Designing a minibinder against a Staphylococcus ATP-grasp domain-containing protein

Target sequence: MTEYLLLLGADQFLREHAYAGGKAIGDFQIWTAIQNAKYKYNAYFDFCIDANPLSYEEIKKEIAYYQIQGYEPKSIVPLNDWTLEVANQLNRDYGLPYLEPKVIKACRNKHIMKSLFEKANIPTAKSIQFNDATELKECIKEFTFPVIIKPMDFGGSDGVYLANNEKECMDAYRKSKQIMETYADTFHVSKNKFLIEIFIDSDDEVSVEVLCGHHFYEVITVTE

Starting binder sequence: MRFDDDDGDFFFLFLRVTVRSASRDRKEKVRIALRTIAAVAELIEGSKGAPFASFSFRVDIES

Here is the predicted structure of the unmutated complex.
Amino acid sequence: MTEYLLLLGADQFLREHAYAGGKAIGDFQIWTAIQNAKYKYNAYFDFCIDANPLSYEEIKKEIAYYQIQGYEPKSIVPLNDWTLEVANQLNRDYGLPYLEPKVIKACRNKHIMKSLFEKANIPTAKSIQFNDATELKECIKEFTFPVIIKPMDFGGSDGVYLANNEKECMDAYRKSKQIMETYADTFHVSKNKFLIEIFIDSDDEVSVEVLCGHHFYEVITVTE
Amino acid sequence: MRFDDDDGDFFFLFLRVTVRSASRDRKEKVRIALRTIAAVAELIEGSKGAPFASFSFRVDIES
């Protein structure tokens, strides 16, 4: 029996780090899933499943297929926001460690996370949830421009628009909503929840990366 | 997933927090990032048998 870690949703750089880490923690093969991988190079993994890493059903079929051949998953590792729910459900299905579904939903919800940050006395920019154009028109009264309009649950910069006046807010909402109508089901996020936020006009930022264990934290990098 | 770091219970989480503000006080941004990481880690630590996972958060500060 051969055990493997299945890395879902990593870009090339993150795969390199995850591969080295996976090899350091045990005698595991490091697998990934890339749809249509015929022309893909095999750097930073031992095996690549040809399947959509966003598809619970496709990944489950592949895991079952390789189990028959003597390969067992030790953990399904989500390396981006999009694969969190797929990986978590698969871990749960195979009796592997998983996060409670409500914890994952909270971590992907900007409004819930903002409430957590406020309770922890973490300063955050003003942000209000709205669900439709009528609510947005009322929310606009609470802000000075420019503002950011974005989906509640979607990651990255997709559906995120700067608005300098009310007309641009309404246009930003329509564009953001169209993106969510197209992609929300694929990424398992809400179609109808949005945020309006104060725009912080600064590129002065710091990123801190931390490895967390049970009652311990180790800073890995600090970048600007 | 089984690791030697804790007495039988394994919890392994990679957190990235990005803090943005108009202020140029780098030390304060790092402090805020670490407090944010602690708050997120407490939320997640309440789950039994937490897997290896990666999360990223963005904190925008008015001042």
């Amino acid at each position: 029996m051969t055990e493997y870690l299945l890395l879902l949703g990593a870009d090339q750089f993150l795969r390199e780090h995850a591969y080295a880490g996976g090899k350091a923690i045990g005698d595991f093969q490091i697998w990934t899933a890339i749809q249509n991988a015929k022309y893909k190079y095999n750097a930073y993994f031992d095996f690549c499943i040809d399947a959509n890493p966003l598809s619970y059903e496709e990944i489950k079929k592949e895991i079952a297929y390789y189990q028959i051949q003597g390969y067992e998953p030790k953990s399904i590792v989500p390396l981006n926001d999009w694969t969190l729910e797929v990986a978590n459900q698969l871990n749960r299905d195979y009796g592997l460690p998983y996060l409670e579904p409500k914890v994952i939903k909270a971590c992907r919800n900007k409004h819930i996370m903002k409430s957590l940050f406020e309770k922890a006395n973490i300063p955050t920019a003003k942000s209000i949830q709205f669900n439709d154009a009528t609510e947005l028109k009322e929310c606009i009264k609470e802000f000075t421009f420019p503002v950011i309009i974005k989906p509640m649950d979607f990651g990255g910069s997709d559906g995120v628009y700067l608005a300098n006046n009310e007309k641009e807010c309404m246009d930003a909402y329509r564009k953001s909503k169209q993106i969510m109508e197209t992609y929300a089901d694929t990424f398992h996020v809400s179609k109808n929840k949005f945020l309006i936020e104060i725009f912080i006009d600064s590129d002065d930022e710091v990123s801190v990366e931390v490895l967390c264990g049970h009652h311990f934290y180790e800073v890995i990098t600090v970048t600007e | 997933m089984r690791f030697d770091d804790d007495d039988g219970d394994f919890f392994f989480l990679f957190l990235r927090v990005t803090v943005r503000s108009a202020s140029r006080d780098r030390k304060e941004k790092v402090r805020i990032a670490l407090r944010t990481i602690a708050a997120v880690a407490e939320l997640i630590e309440g789950s039994k048998g937490a897997p290896f996972a990666s999360f990223s958060f963005r904190v925008d500060i008015e001042s």

All structures and outcomes described here are computed, not measured.

1. Could Phe12→Gln, Val19→His and Leu34→Tyr give the starting binder, the first parent sequence, a tighter hold on the target? No, a far looser hold is predicted. In the binder's first strand, Phe12 rests against target Leu211 and Val19 pairs its backbone with target Val206, while helix residue Leu34 only grazes the target. The variant cannot be placed reliably. More polar side chains may suit this hydrophobic surface poorly, but no single substitution can be blamed.

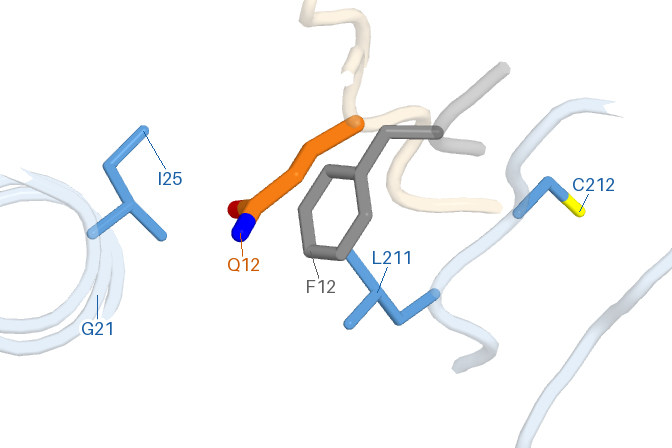
Phe12→Gln near target Leu211 and Cys212, with the old side chain gray, the new one orange and target residues blue. Here and below, any dashes link polar atoms that lie close in one sampled model; the text counts only contacts that most of the models share.

2. How is binding affected by Ser21→Pro? Very negatively, the prediction says. Binder Ser21, in the loop after the first strand, hydrogen-bonds through its backbone to target Ser202 and Asp204. Proline lacks an amide hydrogen and restricts the backbone, which may explain why no convincing complex emerges.

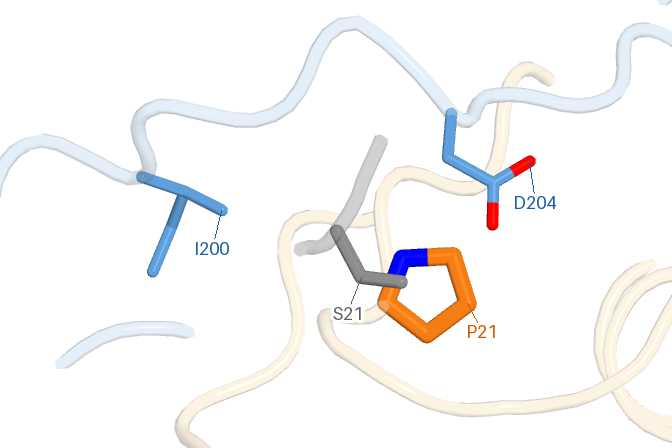
Ser21→Pro near target Ile200 and Asp204.

3. Is it true, as my colleague thinks, that the variant with Leu13→Glu, Lys29→Ile and Ile61→Leu binds more poorly than the parent sequence? Yes, predicted binding is much poorer. Binder Leu13 pairs with and leans on target Cys212, helix residue Lys29 forms a salt bridge with target Asp204, and second-strand Ile61 touches target Pro123. The variant's position is too uncertain to read contacts from. Burying a charge or losing the salt bridge could each be costly.

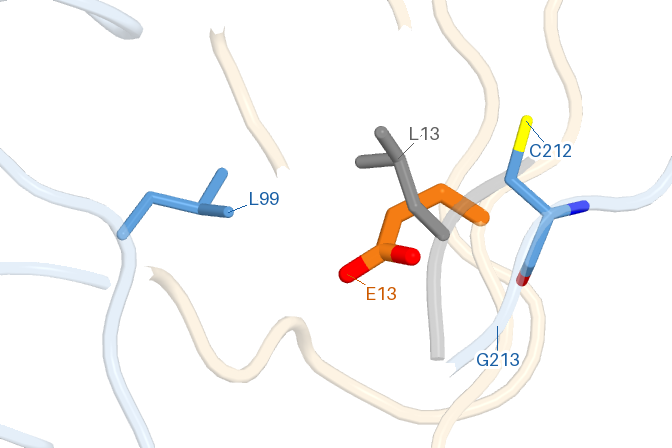
Leu13→Glu near target Leu99, Cys212 and Gly213.

4. Could Glu45→Arg with Pro51→Gly tighten the binder's hold? Yes, a tighter hold is predicted. In the binder's helix, Glu45 hydrogen-bonds to target His215, whereas arginine bonds to the backbone of target Gly213 and His214 and both bonds to and lies against Tyr217. Its long reach and multiple donors plausibly suit this loop. Glycine gives up most of the loop proline's contact with target Pro97, Tyr98 and Leu99, but neighboring binder Ala50 gains a backbone bond to Tyr98. Either substitution may contribute, and both enter the parent sequence.

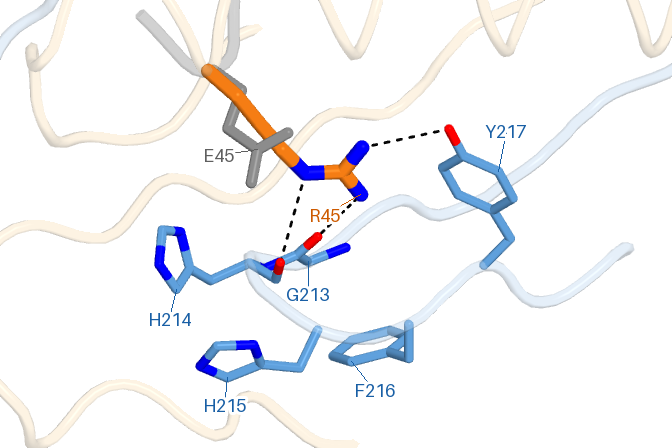
Glu45→Arg beside target residues Gly213 through Tyr217.

5. What do Phe10→Pro, Phe12→Leu and Ala41→Ile do to binding? They improve it, according to the prediction. Binder loop position 10 keeps touching target Pro97, position 12 moves from target Phe216 back to Leu211, and helix position 41 shifts from target Tyr217 to Cys212. Branched hydrophobic side chains may fit better on either side of the target's strand, even though binder Leu13 and Leu15 stop leaning on Cys212 and Arg45 loses its bond to Tyr217. The three share the credit and are all carried forward.

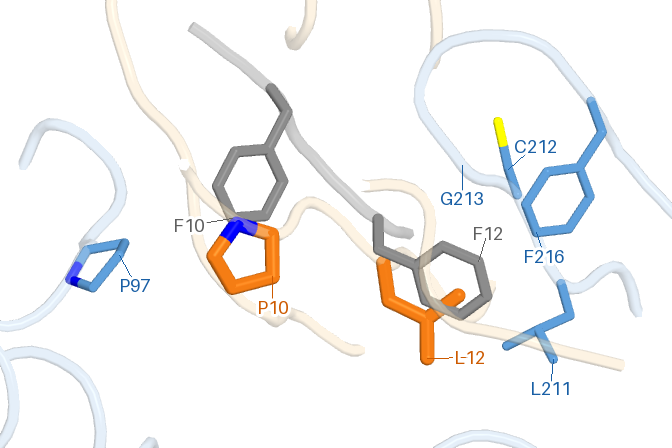
Phe12→Leu and Phe10→Pro near target Pro97, Leu211 and Phe216.

6. Is my colleague right that the Leu15→Val variant binds more poorly than the parent sequence? No, computed binding is comparable. Both residues in the binder's first strand make the same backbone hydrogen bond with target Val210, so the size difference probably matters little. Elsewhere, binder Ile44 gains contact with target Leu99 while Arg20 loses its bond to target Ser202. The parent sequence keeps Leu15.

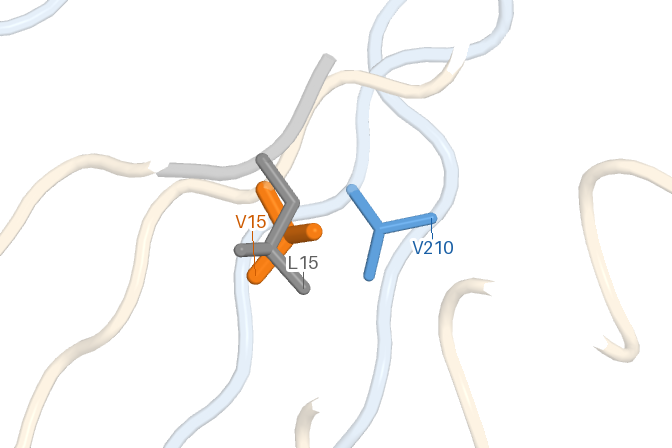
Leu15→Val beside target Val210.

7. Could Lys29→Tyr give the binder a firmer grip? No, the modelled grip is much looser. Tyrosine on the binder's helix still lies against target Asp204, Glu205 and Val206, but a hydrogen bond replaces the salt bridge to Asp204. This acidic patch may prefer a flexible, positive side chain, which would also fit the earlier result with isoleucine. Binder Arg26 picks up a salt bridge to Asp204, however, so the contacts do not fully explain the size of the drop.

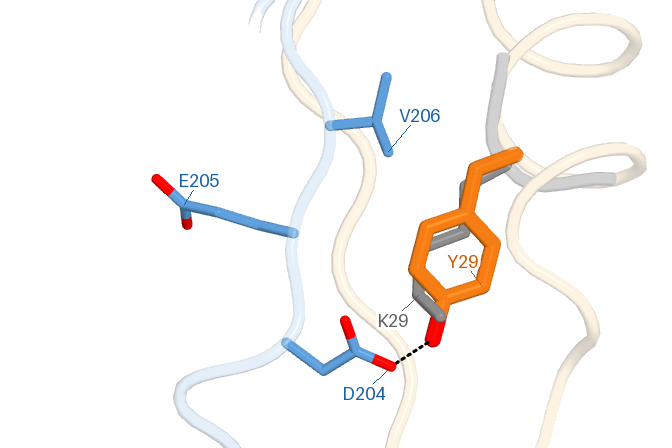
Lys29→Tyr beside target Asp204, Glu205 and Val206.

8. How does binding respond to Gly51→Phe and Phe52→Ser? Negatively, in the prediction. Where the binder's loop glycine only brushes the target, phenylalanine reaches Pro78, Asn88, Tyr98 and Leu99. Next door in the second strand, serine keeps contact with target Val77 but loses Ser75, and binder Ala50 also loses its backbone bond to Leu99. The added contacts may not make up for lost loop flexibility or the missing ring at position 52.

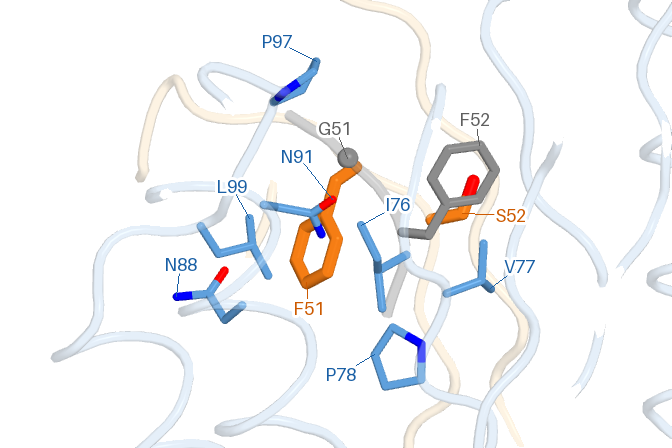
Gly51→Phe and Phe52→Ser near target Val77, Pro78, Asn88 and Leu99.

9. My colleague suspects that the variant with Ala22→Lys and Ile61→Asn binds more poorly than the parent sequence; is that so? Yes, poorer binding is expected. Binder loop position 22 only skims the target around Ile200 and Ser202 with either residue. Asparagine at position 61 makes no lasting contact where isoleucine meets target Pro123, and the binder shifts on the target. Losing that hydrophobic contact is a plausible cause, though it is not tested alone.

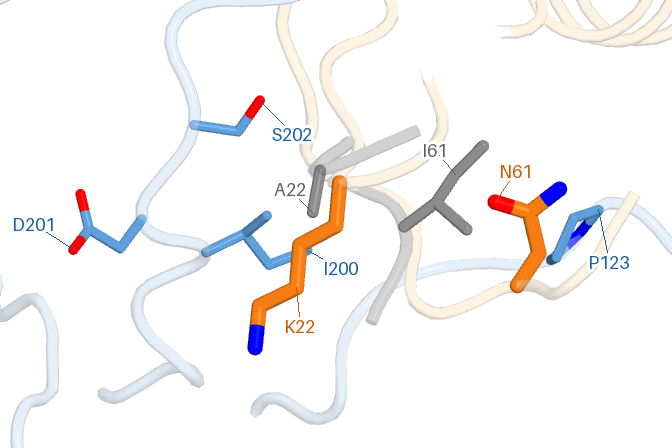
Ala22→Lys and Ile61→Asn with target Pro123, Ile200 and Ser202.

10. Could Arg35→Lys, Phe52→Tyr and Arg58→Glu strengthen the binder's hold? No, the computed hold is looser. Lysine on the helix preserves the hydrogen bond to the backbone of target Asn121 and adds contact with Ile122. The second strand loses more: tyrosine leaves target Ser75 and Val77, barely reaching Pro78, and glutamate gives up the salt bridge to target Glu205. Those two losses seem the likelier causes, especially as an acid would be repelled by Glu205.

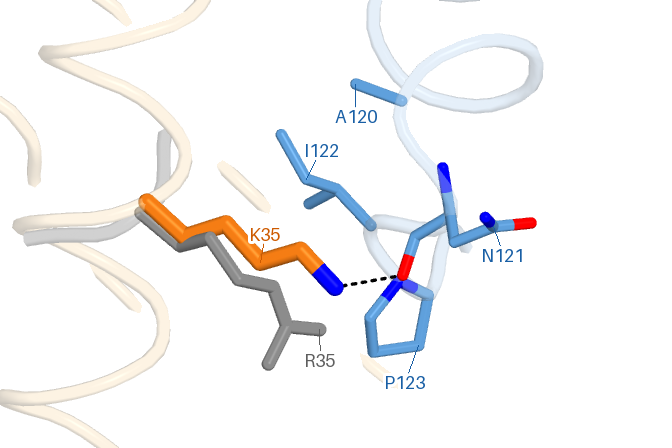
Arg35→Lys beside target Ala120, Asn121, Ile122 and Pro123.

11. How is binding affected by Val19→Ala, Leu34→Ala and Ile61→Pro? It is predicted to suffer greatly. Binder Val19 pairs with target Val206, Leu34 lies just within reach of target Val208 and Val219, and Ile61 meets target Pro123. No dependable arrangement is found for the variant. Alanines remove hydrophobic bulk and proline disrupts strands, so the binder's own fold may be compromised.

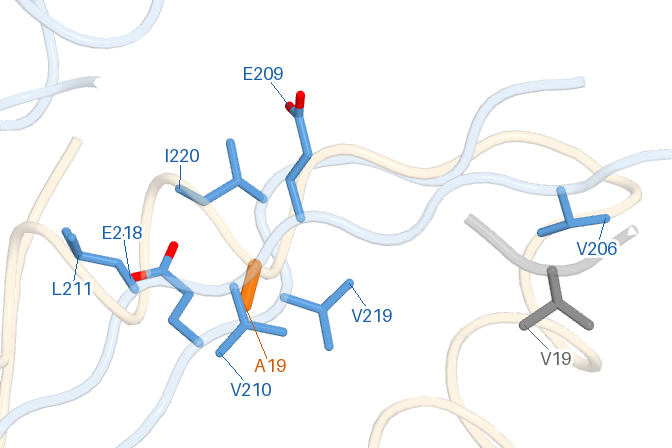
Val19→Ala, laid onto the parent sequence's pose, with target residues including Val206.

12. Is it true, as my colleague believes, that the variant with Phe3→Trp, Ser21→Arg and Ile61→Leu binds more poorly than the parent sequence? Yes, and by a wide predicted margin. Binder Phe3, in the opening loop, sits against target Leu5 and Ile25, while Ser21 bonds to target Ser202 and Asp204 and Ile61 touches Pro123. With no trustworthy placement, the cause stays open. Unlike proline, arginine retains its amide hydrogen, so position 21 may also need a small side chain.

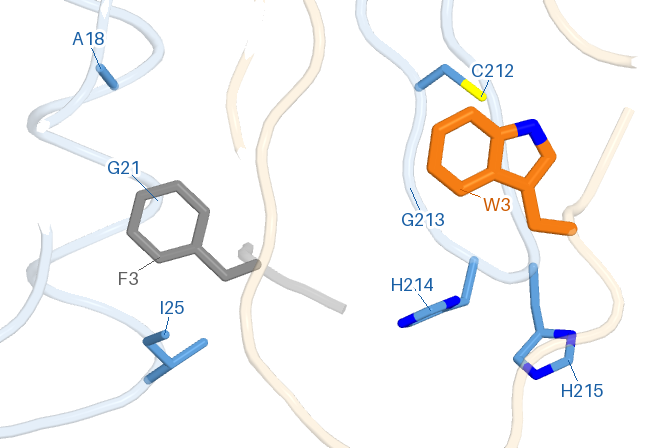
Phe3→Trp, laid onto the parent sequence's pose, with target Ile25, Gly213 and His214.

13. Could Phe55→Tyr give the binder a tighter hold? No, a far looser one is predicted. Phe55, in the binder's second strand, nestles among target Leu84, Ile104 and Cys107. Tyrosine keeps Leu84 and Cys107 but trades Ile104 for Leu99. Its hydroxyl finds no evident hydrogen-bond partner, and burying an unpaired polar group in this hydrophobic pocket probably accounts for the penalty.

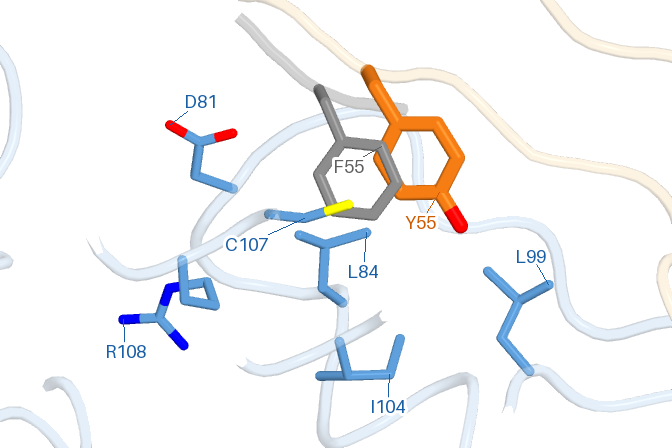
Phe55→Tyr among target Leu84, Leu99, Ile104 and Cys107.

14. What happens to binding with Leu12→Tyr, Leu13→Met and Leu43→Arg? It weakens in the prediction. In the binder's first strand, tyrosine loses target Leu211 and only brushes Cys212 and Phe216, while methionine keeps the backbone bond to Cys212 and also leans on it. On the helix, arginine keeps target Leu116 but loses Met113. Polar groups at positions 12 and 43 may be poor matches for these oily surfaces, though their effects cannot be separated.

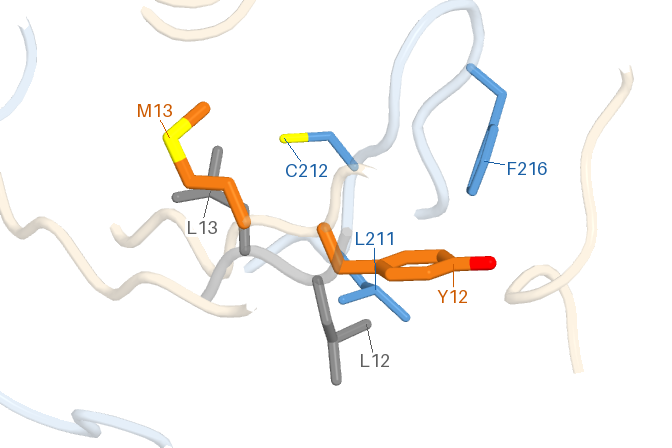
Leu13→Met and Leu12→Tyr near target Leu211, Cys212 and Phe216.

15. Is my colleague correct that the Gly49→Asn variant binds more poorly than the parent sequence? No, it is predicted to bind more strongly. The binder's loop glycine scarcely reaches target Tyr98 and Leu99, whereas asparagine rests on Leu99 and hydrogen-bonds to the backbone of Glu100. Binder Ala50 also gains contact with target Pro97. A short amide side chain seems well suited to fastening one loop to the other, and the substitution is kept.

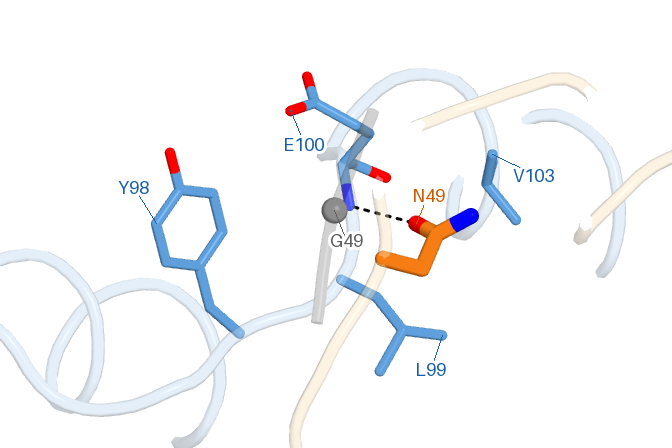
Gly49→Asn near target Tyr98, Leu99, Glu100 and Val103.

The best design overall carries Phe10→Pro, Phe12→Leu, Ala41→Ile, Glu45→Arg, Gly49→Asn and Pro51→Gly. It is predicted to bind far better than the starting design, with a confidently modelled interface.

Final binder sequence: MRFDDDDGDPFLLFLRVTVRSASRDRKEKVRIALRTIAAVIELIRGSKNAGFASFSFRVDIES

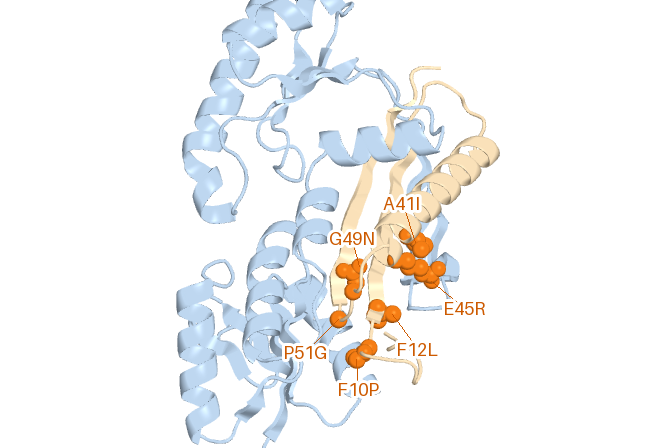
The whole final complex, with the target pale blue, the binder pale orange and side chains that differ from the start as orange spheres.

The predictions favor a binder whose first strand pairs with the target's backbone from Asp204 to Cys212, through binder positions 13, 15, 17, 19 and 21. Hydrophobic side chains support this pairing: leucine at 12 against target Leu211, isoleucine at 41 against Cys212, and leucine or valine at 15. On the other side of the interface, they favor phenylalanine at 55 in the pocket by target Leu84 and Cys107. Phe52, Leu43 and Ile61 also look worth keeping against target Val77, Met113 and Pro123 respectively, although these were changed only in combinations.

Among polar positions, the predictions favor serine at 21, positive side chains at 29 and 58 facing target Asp204 and Glu205, and donors that reach the backbone of target loops, as Arg45 and Asn49 do. They disfavor proline at 21, tyrosine at 29 or 55 and, less certainly, polar groups on the hydrophobic patches or a bulky replacement for Gly51.